Editing a minibinder against a VOC domain-containing protein

The target was a VOC domain-containing protein from Pseudomonadota.

Target sequence: MKFASVRLVTQQFEALLAFYTRLSGTTATRLADGFAEVRLEGATLAISEERLVQLFNQGAATAASNRSAILEFEVADVDGTLARMEEAAAEIVMPASVMPWGNRSALLRDPDGSLVNIFSRPVAQVPST

Starting binder: NSSSRKEQILEFFEEELEIAKEKRKEGGDKAEDYAELEDMIEEAIEIVREKEQDKELYKALAPVYNSFIGYARKLQ

Backbone model:
């Protein structure tokens, strides 16, 4: 079994797509009107208009309703990624800091309110402080 | 309203069909793949037009939509 993708359902298709393409520094692949993918190393993030879920999936998912899943992205440079997102006025929930286990981490919120963690591992693992 | 949903589904596939036709006309290595996509979309439109009830329509649509997205992903 392979974890292939997560699909985000939205009423803000262009805004949500812009957030994740800016976050990843990659372009999106638009597969259909209102459906696109951001292809990442090891997984795909899919973005779908809520209307398509209403039409094709019985309305089984609702836009802007994620209250539990945190999307996590390992990035090479947390501070650089965060600065890029701040230029677009992204909501920062937790600024970049070194966590007790050594990772550098920051927490953002996407336009639909989903929590997004970006983190990097240290070059040499820092013991618990 | 089943006829409103049916109309919206038809509009979606009709738009995607026109895009596939334009991609096929552009030519290149994927022209035959786009022709196959056109055929699948035309079949999807026929299935949608034949269903009178939302329950029957909904039941037929999930496999068709999944196939369409899978083909679109393959072509990219």
């Amino acid at each position: 079994m392979k974890f292939a993708s997560v699909r985000l359902v939205t009423q803000q298709f262009e805004a949500l797509l812009a957030f994740y393409t800016r976050l990843s520094g990659t372009t999106a692949t638009r597969l259909a009107d209102g459906f696109a993918e951001v292809r990442l190393e090891g997984a795909t993030l899919a973005i779908s208009e809520e209307r398509l879920v209403q039409l094709f999936n019985q309305g089984a998912a609702t836009a802007a309703s994620n209250r539990s899943a945190i999307l996590e992205f390992e990035v090479a440079d947390v501070d650089g990624t965060l600065a890029r997102m701040e230029e677009a006025a992204a909501e920062i929930v937790m600024p970049a800091s070194v966590m007790p286990w050594g990772n550098r981490s920051a927490l953002l919120r996407d336009p639909d309110g989903s929590l997004v963690n970006i983190f990097s591992r240290p070059v040499a693992q820092v013991p618990s402080t | 309203n089943s006829s409103s949903r049916k109309e919206q589904i038809l509009e979606f596939f009709e738009e995607e069909l026109e895009i596939a036709k334009e991609k096929r006309k552009e030519g290149g290595d994927k022209a035959e793949d786009y022709a196959e996509l056109e055929d699948m979309i035309e079949e999807a439109i026929e299935i949608v037009r034949e269903k009178e009830q939302d329950k029957e329509l909904y039941k037929a649509l999930a496999p068709v939509y999944n196939s369409f997205i899978g083909y679109a992903r393959k072509l990219q």

All structures and changes in binding reported here were computed, not measured.

1. When Gln8 to Phe and Tyr58 to Phe were applied to the starting binder, the first reference, predicted binding went down. Gln8, in helix 1, had rested against target Leu55, and Tyr58, in helix 3, against target Gln58. The variant could not be placed reliably on the target. Added bulk at 8 or loss of the hydroxyl at 58 may have been responsible.

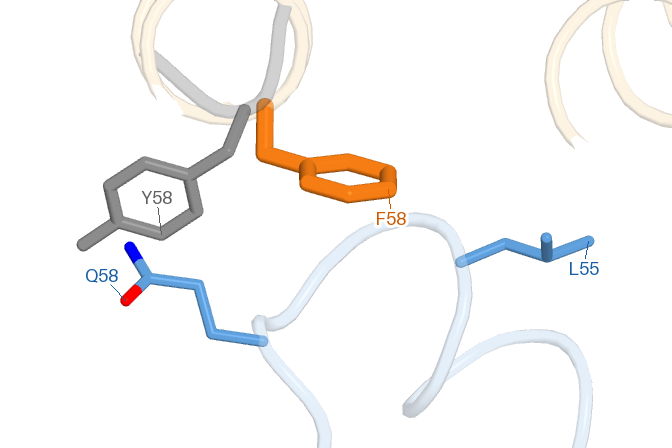
Tyr58 to Phe near target Leu55 and Gln58, with the old side chain gray, the new one orange and target residues blue. The close-ups each come from a single predicted structure, whose polar contacts are dashed; the text follows the consensus of the predictions, so the two can differ.

2. Introducing Glu16 to Trp and Ile69 to Leu lowered the binder's predicted affinity. Glu16, in helix 1, had touched target Ala32 and hydrogen-bonded to the backbone of target Asp33, while Ile69, in helix 3, had lain against target Phe35. No dependable pose emerged. Tryptophan cannot accept a hydrogen bond as a carboxylate does, but the altered branching at 69 could also have mattered.

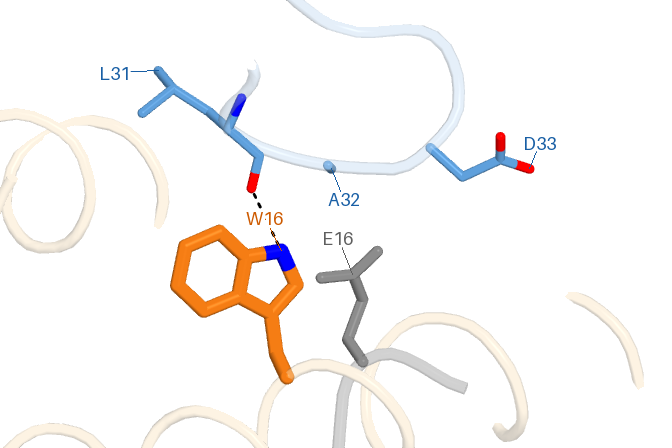
Glu16 to Trp, with target Leu31, Ala32 and Asp33.

3. Leu61 to Ala with Ala72 to Met, both in helix 3, gave stronger predicted binding than the reference. Shortening residue 61 left it only grazing target Phe56. Met72 kept the contact with target Leu31, and binder Arg5 gained one with target Leu55. The longer, flexible methionine may have covered Leu31 better, or alanine may have eased crowding near Phe56; neither was tested alone. Both were carried into the new reference.

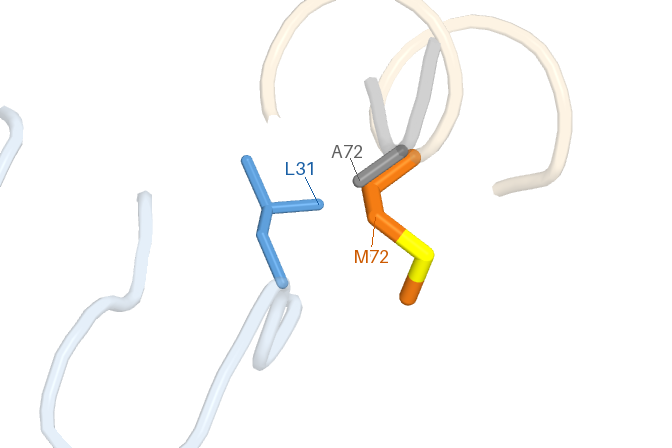
Ala72 to Met, with target Leu31.

4. For Arg5 to Ile with Phe13 to Leu, both in helix 1, predicted affinity stayed level with the reference. Ile5 still leaned on target Leu55 but lacked arginine's hydrogen bond to that residue's backbone. Leu13 no longer held the contact Phe13 had made with target Phe56, although binder Ala61 settled against that ring. Gains and losses may have cancelled, and the edits were not kept.

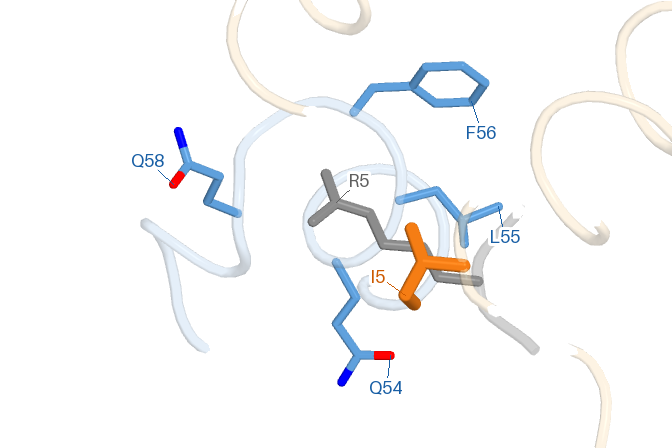
Arg5 to Ile, with target Gln54, Leu55, Phe56 and Gln58.

5. With Tyr65 to Gln and Phe68 to Tyr, predicted binding worsened sharply. These helix 3 rings had sat against target Phe56 and Ala32, respectively, and the variant had no trustworthy placement. Both edits added polarity at nonpolar contacts, which probably suited the surface poorly, though their shares could not be separated.

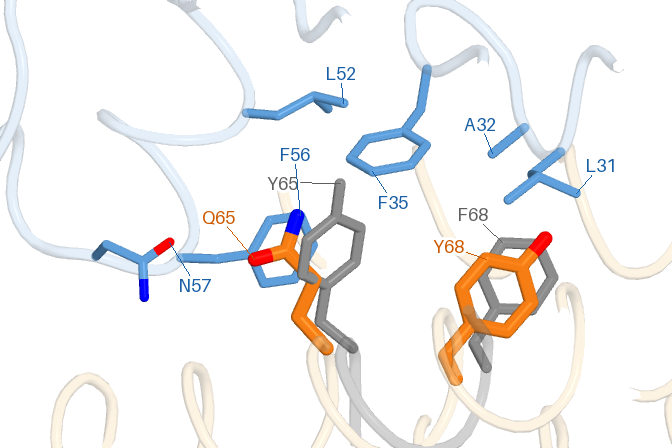
Tyr65 to Gln and Phe68 to Tyr, with target Leu31, Ala32, Phe35, Leu52, Phe56 and Asn57.

6. With the reference as the baseline, Glu16 to Lys greatly lowered predicted affinity. Lys16 only brushed target Ala32 and Asp33, and the backbone hydrogen bond was gone. Binder Phe12 also lost Ala32, and binder Glu15 no longer sat near the like-charged Asp33. A positive charge might have seemed suitable beside an aspartate, but glutamate had been bonding to the backbone. Like tryptophan in step 2, lysine offered no side-chain acceptor, suggesting that this bond helped seat helix 1.

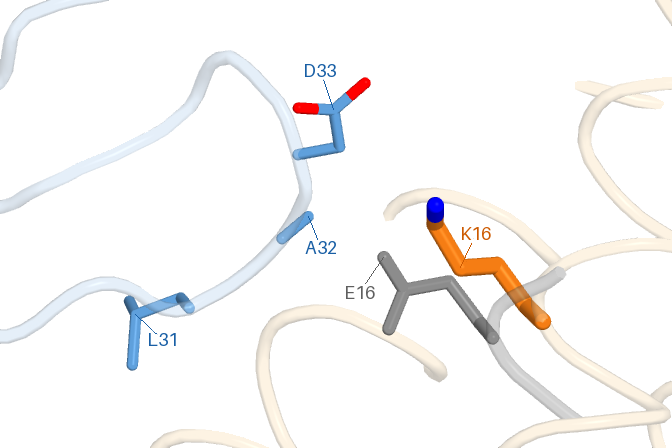
Glu16 to Lys, with target Leu31, Ala32 and Asp33.

7. When Phe12 to Ile was applied, predicted binding fell. The helix 1 phenylalanine had spanned target Ala32, Leu52 and Phe56, whereas isoleucine reached only Phe56. Binder Ala61 gained contact with target Phe56, Tyr65 with target Leu52, and Arg73 hydrogen-bonded to target Ser5, while binder Gln76 lost target Thr29. These shifts apparently could not replace a ring broad enough to bridge the target's strand and helix.

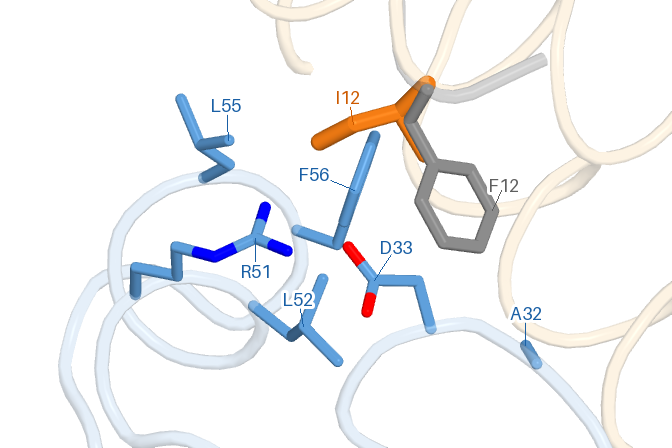
Phe12 to Ile, with target Ala32, Asp33, Arg51, Leu52, Leu55 and Phe56.

8. Introducing Ile9 to Phe and Tyr65 to Glu reduced predicted affinity by a large margin. Ile9, in helix 1, had fitted against target Leu55 and Phe56, and Tyr65 against Phe56. The modelled complex was too uncertain to show new contacts. As in step 5, a polar side chain had replaced the ring at 65, hinting that Phe56 needed nonpolar cover, but crowding by Phe9 was also possible.

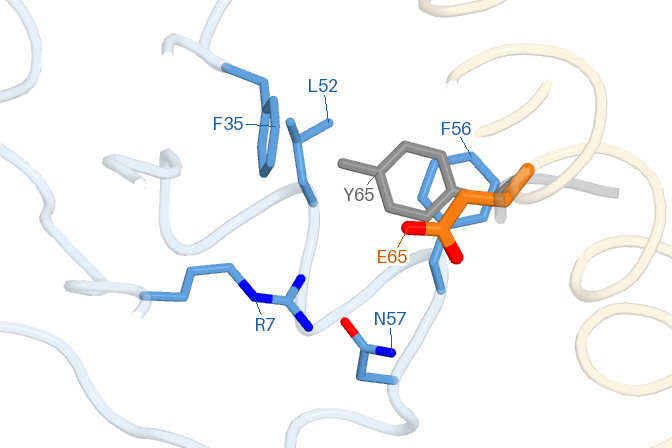
Tyr65 to Glu, with target Arg7, Phe35, Leu52, Phe56 and Asn57.

9. Arg5 to Asn with Ala62 to Leu was predicted to be roughly equivalent to the reference. Asn5 lost the backbone hydrogen bond and scarcely met target Leu55. In helix 3, Leu62 skimmed target Phe56 as alanine had, and just reached target Asn57. Binder Ala61 closed on Phe56, and binder Arg73 gained target Leu31 as Gln76 lost it. Arginine's hydrogen bond again looked dispensable. Neither edit was retained.

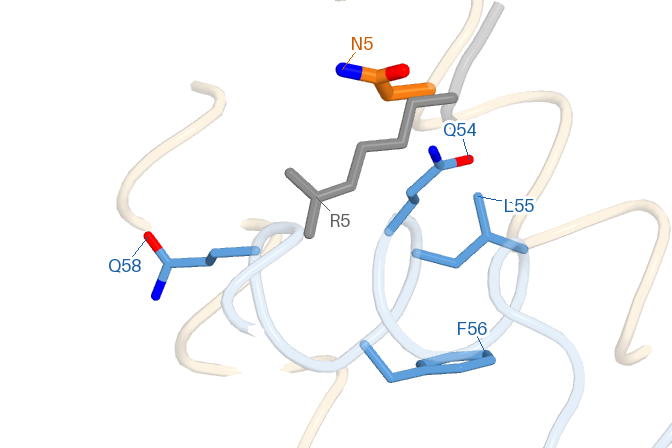
Arg5 to Asn, with target Gln54, Leu55, Phe56 and Gln58.

10. For Arg5 to Leu alone, predicted affinity improved over the reference. Leu5 gave up the backbone hydrogen bond but stayed against target Leu55, a natural hydrophobic pairing. Binder Ala61 gained contact with target Phe56, and binder Arg73 lost its packing against target Glu37. The Ala61 contact had also appeared in steps without a gain, so leucine's own fit was the likelier cause. Isoleucine's level result in step 4 could have reflected its shape or the accompanying loss of Phe13. This variant became the reference.

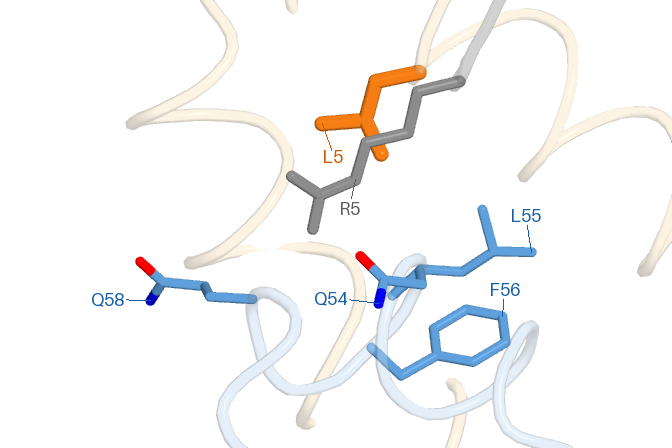
Arg5 to Leu, with target Gln54, Leu55, Phe56 and Gln58.

11. With Gln8 to Asp and Asp54 to Leu, predicted binding improved. The shorter Asp8 largely withdrew from target Leu55, and binder residue 54, in helix 3, had no lasting target contact before or after. The contacts did not explain the gain. An effect on the binder's own fold was possible, since leucine favors helices more than aspartate does, but neither edit was isolated. Both entered the reference.

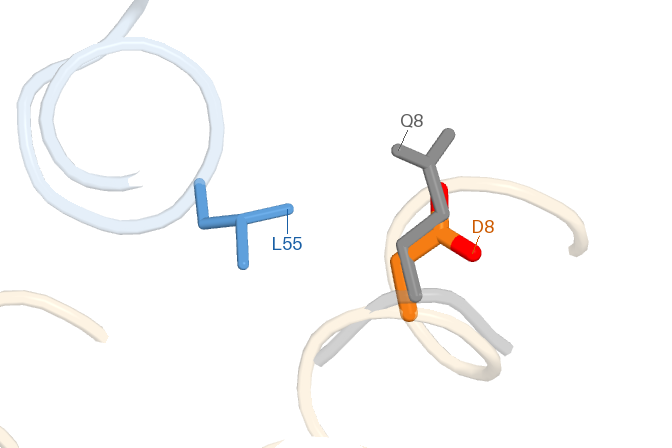
Gln8 to Asp, with target Leu55.

12. Against that baseline, Glu42 to Arg with Gln76 to Asn left predicted affinity about the same. Binder residue 42, in helix 2, stayed clear of the target with either charge. At the binder's C-terminus, Gln76 had touched target Thr29 and Leu31. Asn76 kept Thr29, lost Leu31 and formed a backbone hydrogen bond with target Arg39, apparently an even trade. The reference stood.

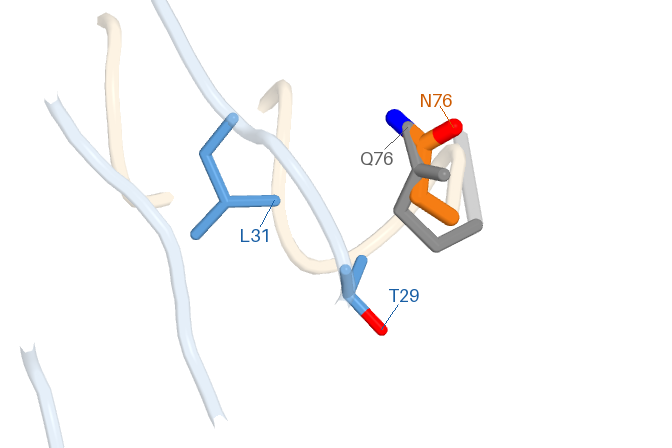
Gln76 to Asn, with target Thr29 and Leu31.

13. When Phe12 to Ile and Phe13 to Trp were applied, predicted binding dropped steeply. Both phenylalanines had pressed on target Phe56, with Phe12 also reaching target Ala32 and Leu52. No credible binding arrangement remained. Ile12 alone had been harmful in step 7, on an earlier reference, and the larger loss here suggested that tryptophan was too bulky at 13.

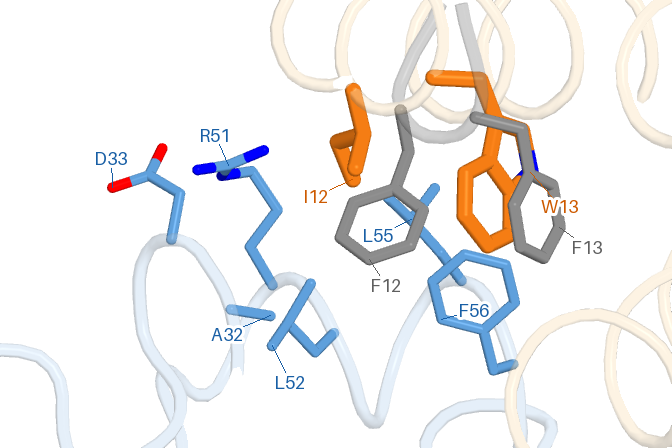
Phe12 to Ile and Phe13 to Trp, with target Ala32, Asp33, Arg51, Leu52, Leu55 and Phe56.

14. Introducing Glu22 to Ala and Gln76 to Asn kept predicted affinity near that of the reference. Binder residue 22, in helix 1, did not engage the target in either form. Asn76 again exchanged target Leu31 for the backbone hydrogen bond with target Arg39, and binder Arg73 regained its packing against target Glu37. These small shifts brought no evident benefit, and the edits were set aside.

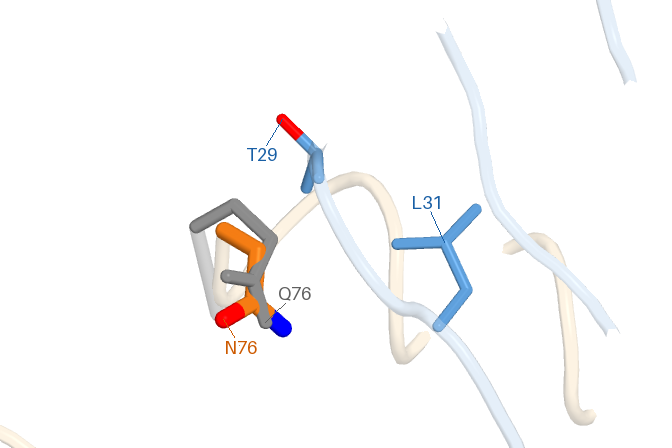
Gln76 to Asn, with target Thr29 and Leu31.

15. Gln76 to Asn alone was comparable to the reference in predicted binding. It held target Thr29 and made the same swap of Leu31 for Arg39. This suggested that the terminus accepted either amide, and that the partner edits in steps 12 and 14 had masked no gain. Gln76 stayed.

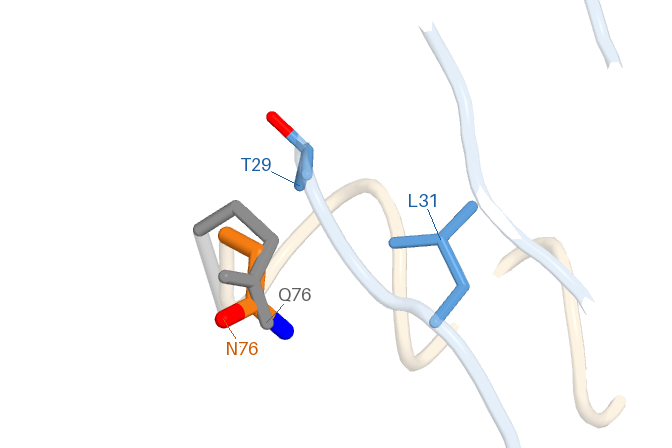
Gln76 to Asn, with target Thr29 and Leu31.

16. For Glu22 to Ala with Lys74 to Arg, predicted affinity showed no real departure from the reference. Neither binder position held a stable target contact before or after, and the helix 3 edit at 74 preserved the positive charge, so little change was understandable. Neither was adopted.

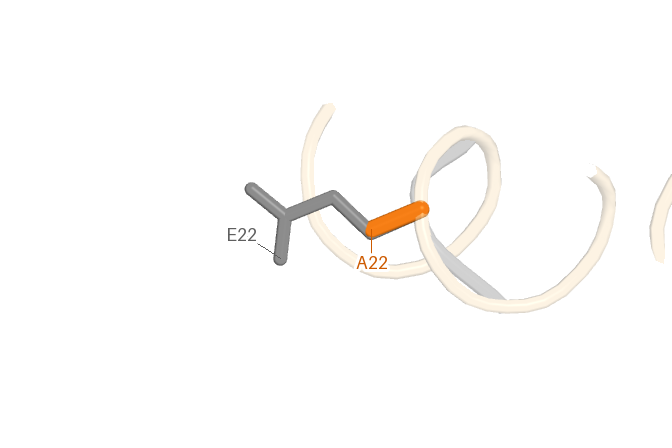
Glu22 to Ala, with no target residue near enough to be drawn.

The best design was the reference from step 11, carrying Arg5 to Leu, Gln8 to Asp, Asp54 to Leu, Leu61 to Ala and Ala72 to Met. It was predicted to bind far better than the start, with a confidently modelled interface.

Final binder: NSSSLKEDILEFFEEELEIAKEKRKEGGDKAEDYAELEDMIEEAIEIVREKEQLKELYKAAAPVYNSFIGYMRKLQ

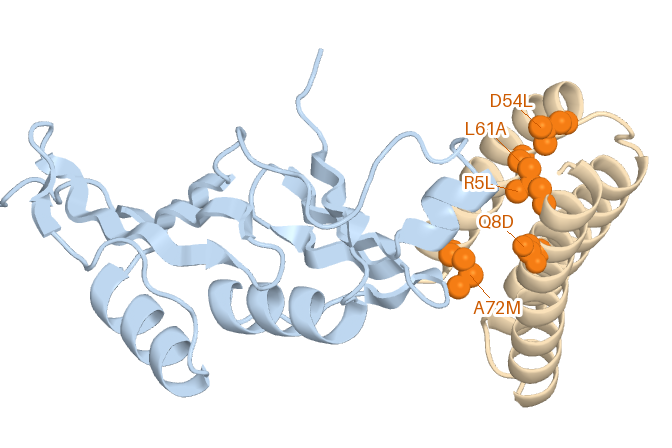
The final complex, with the target pale blue, the binder pale orange and side chains that differ from the start as orange spheres.

Overall, the predictions favored nonpolar cover for two neighboring target surfaces. On the target helix bearing Leu52, Leu55 and Phe56, the binder did best with leucine at 5, isoleucine at 9, aromatic rings at 12, 13 and 65, and a small residue at 61, with Tyr58 beside target Gln58. On the target strands bearing Leu31, Ala32 and Phe35, it used Phe68, Ile69 and Met72, with Phe12 bridging the two surfaces. Polar support came from binder Glu16, bonded to the backbone of target Asp33, and from an untested salt bridge between binder Arg73 and target Glu37.

The predictions most directly disfavored lysine at binder position 16 and trading the ring at 12 for isoleucine. On evidence from paired edits only, they also argued against polar replacements at 65 and 68 and bulkier rings at 8, 9, 13 and 16. Binder positions 22, 42, 74 and 76 tolerated the changes tried but offered no predicted gain.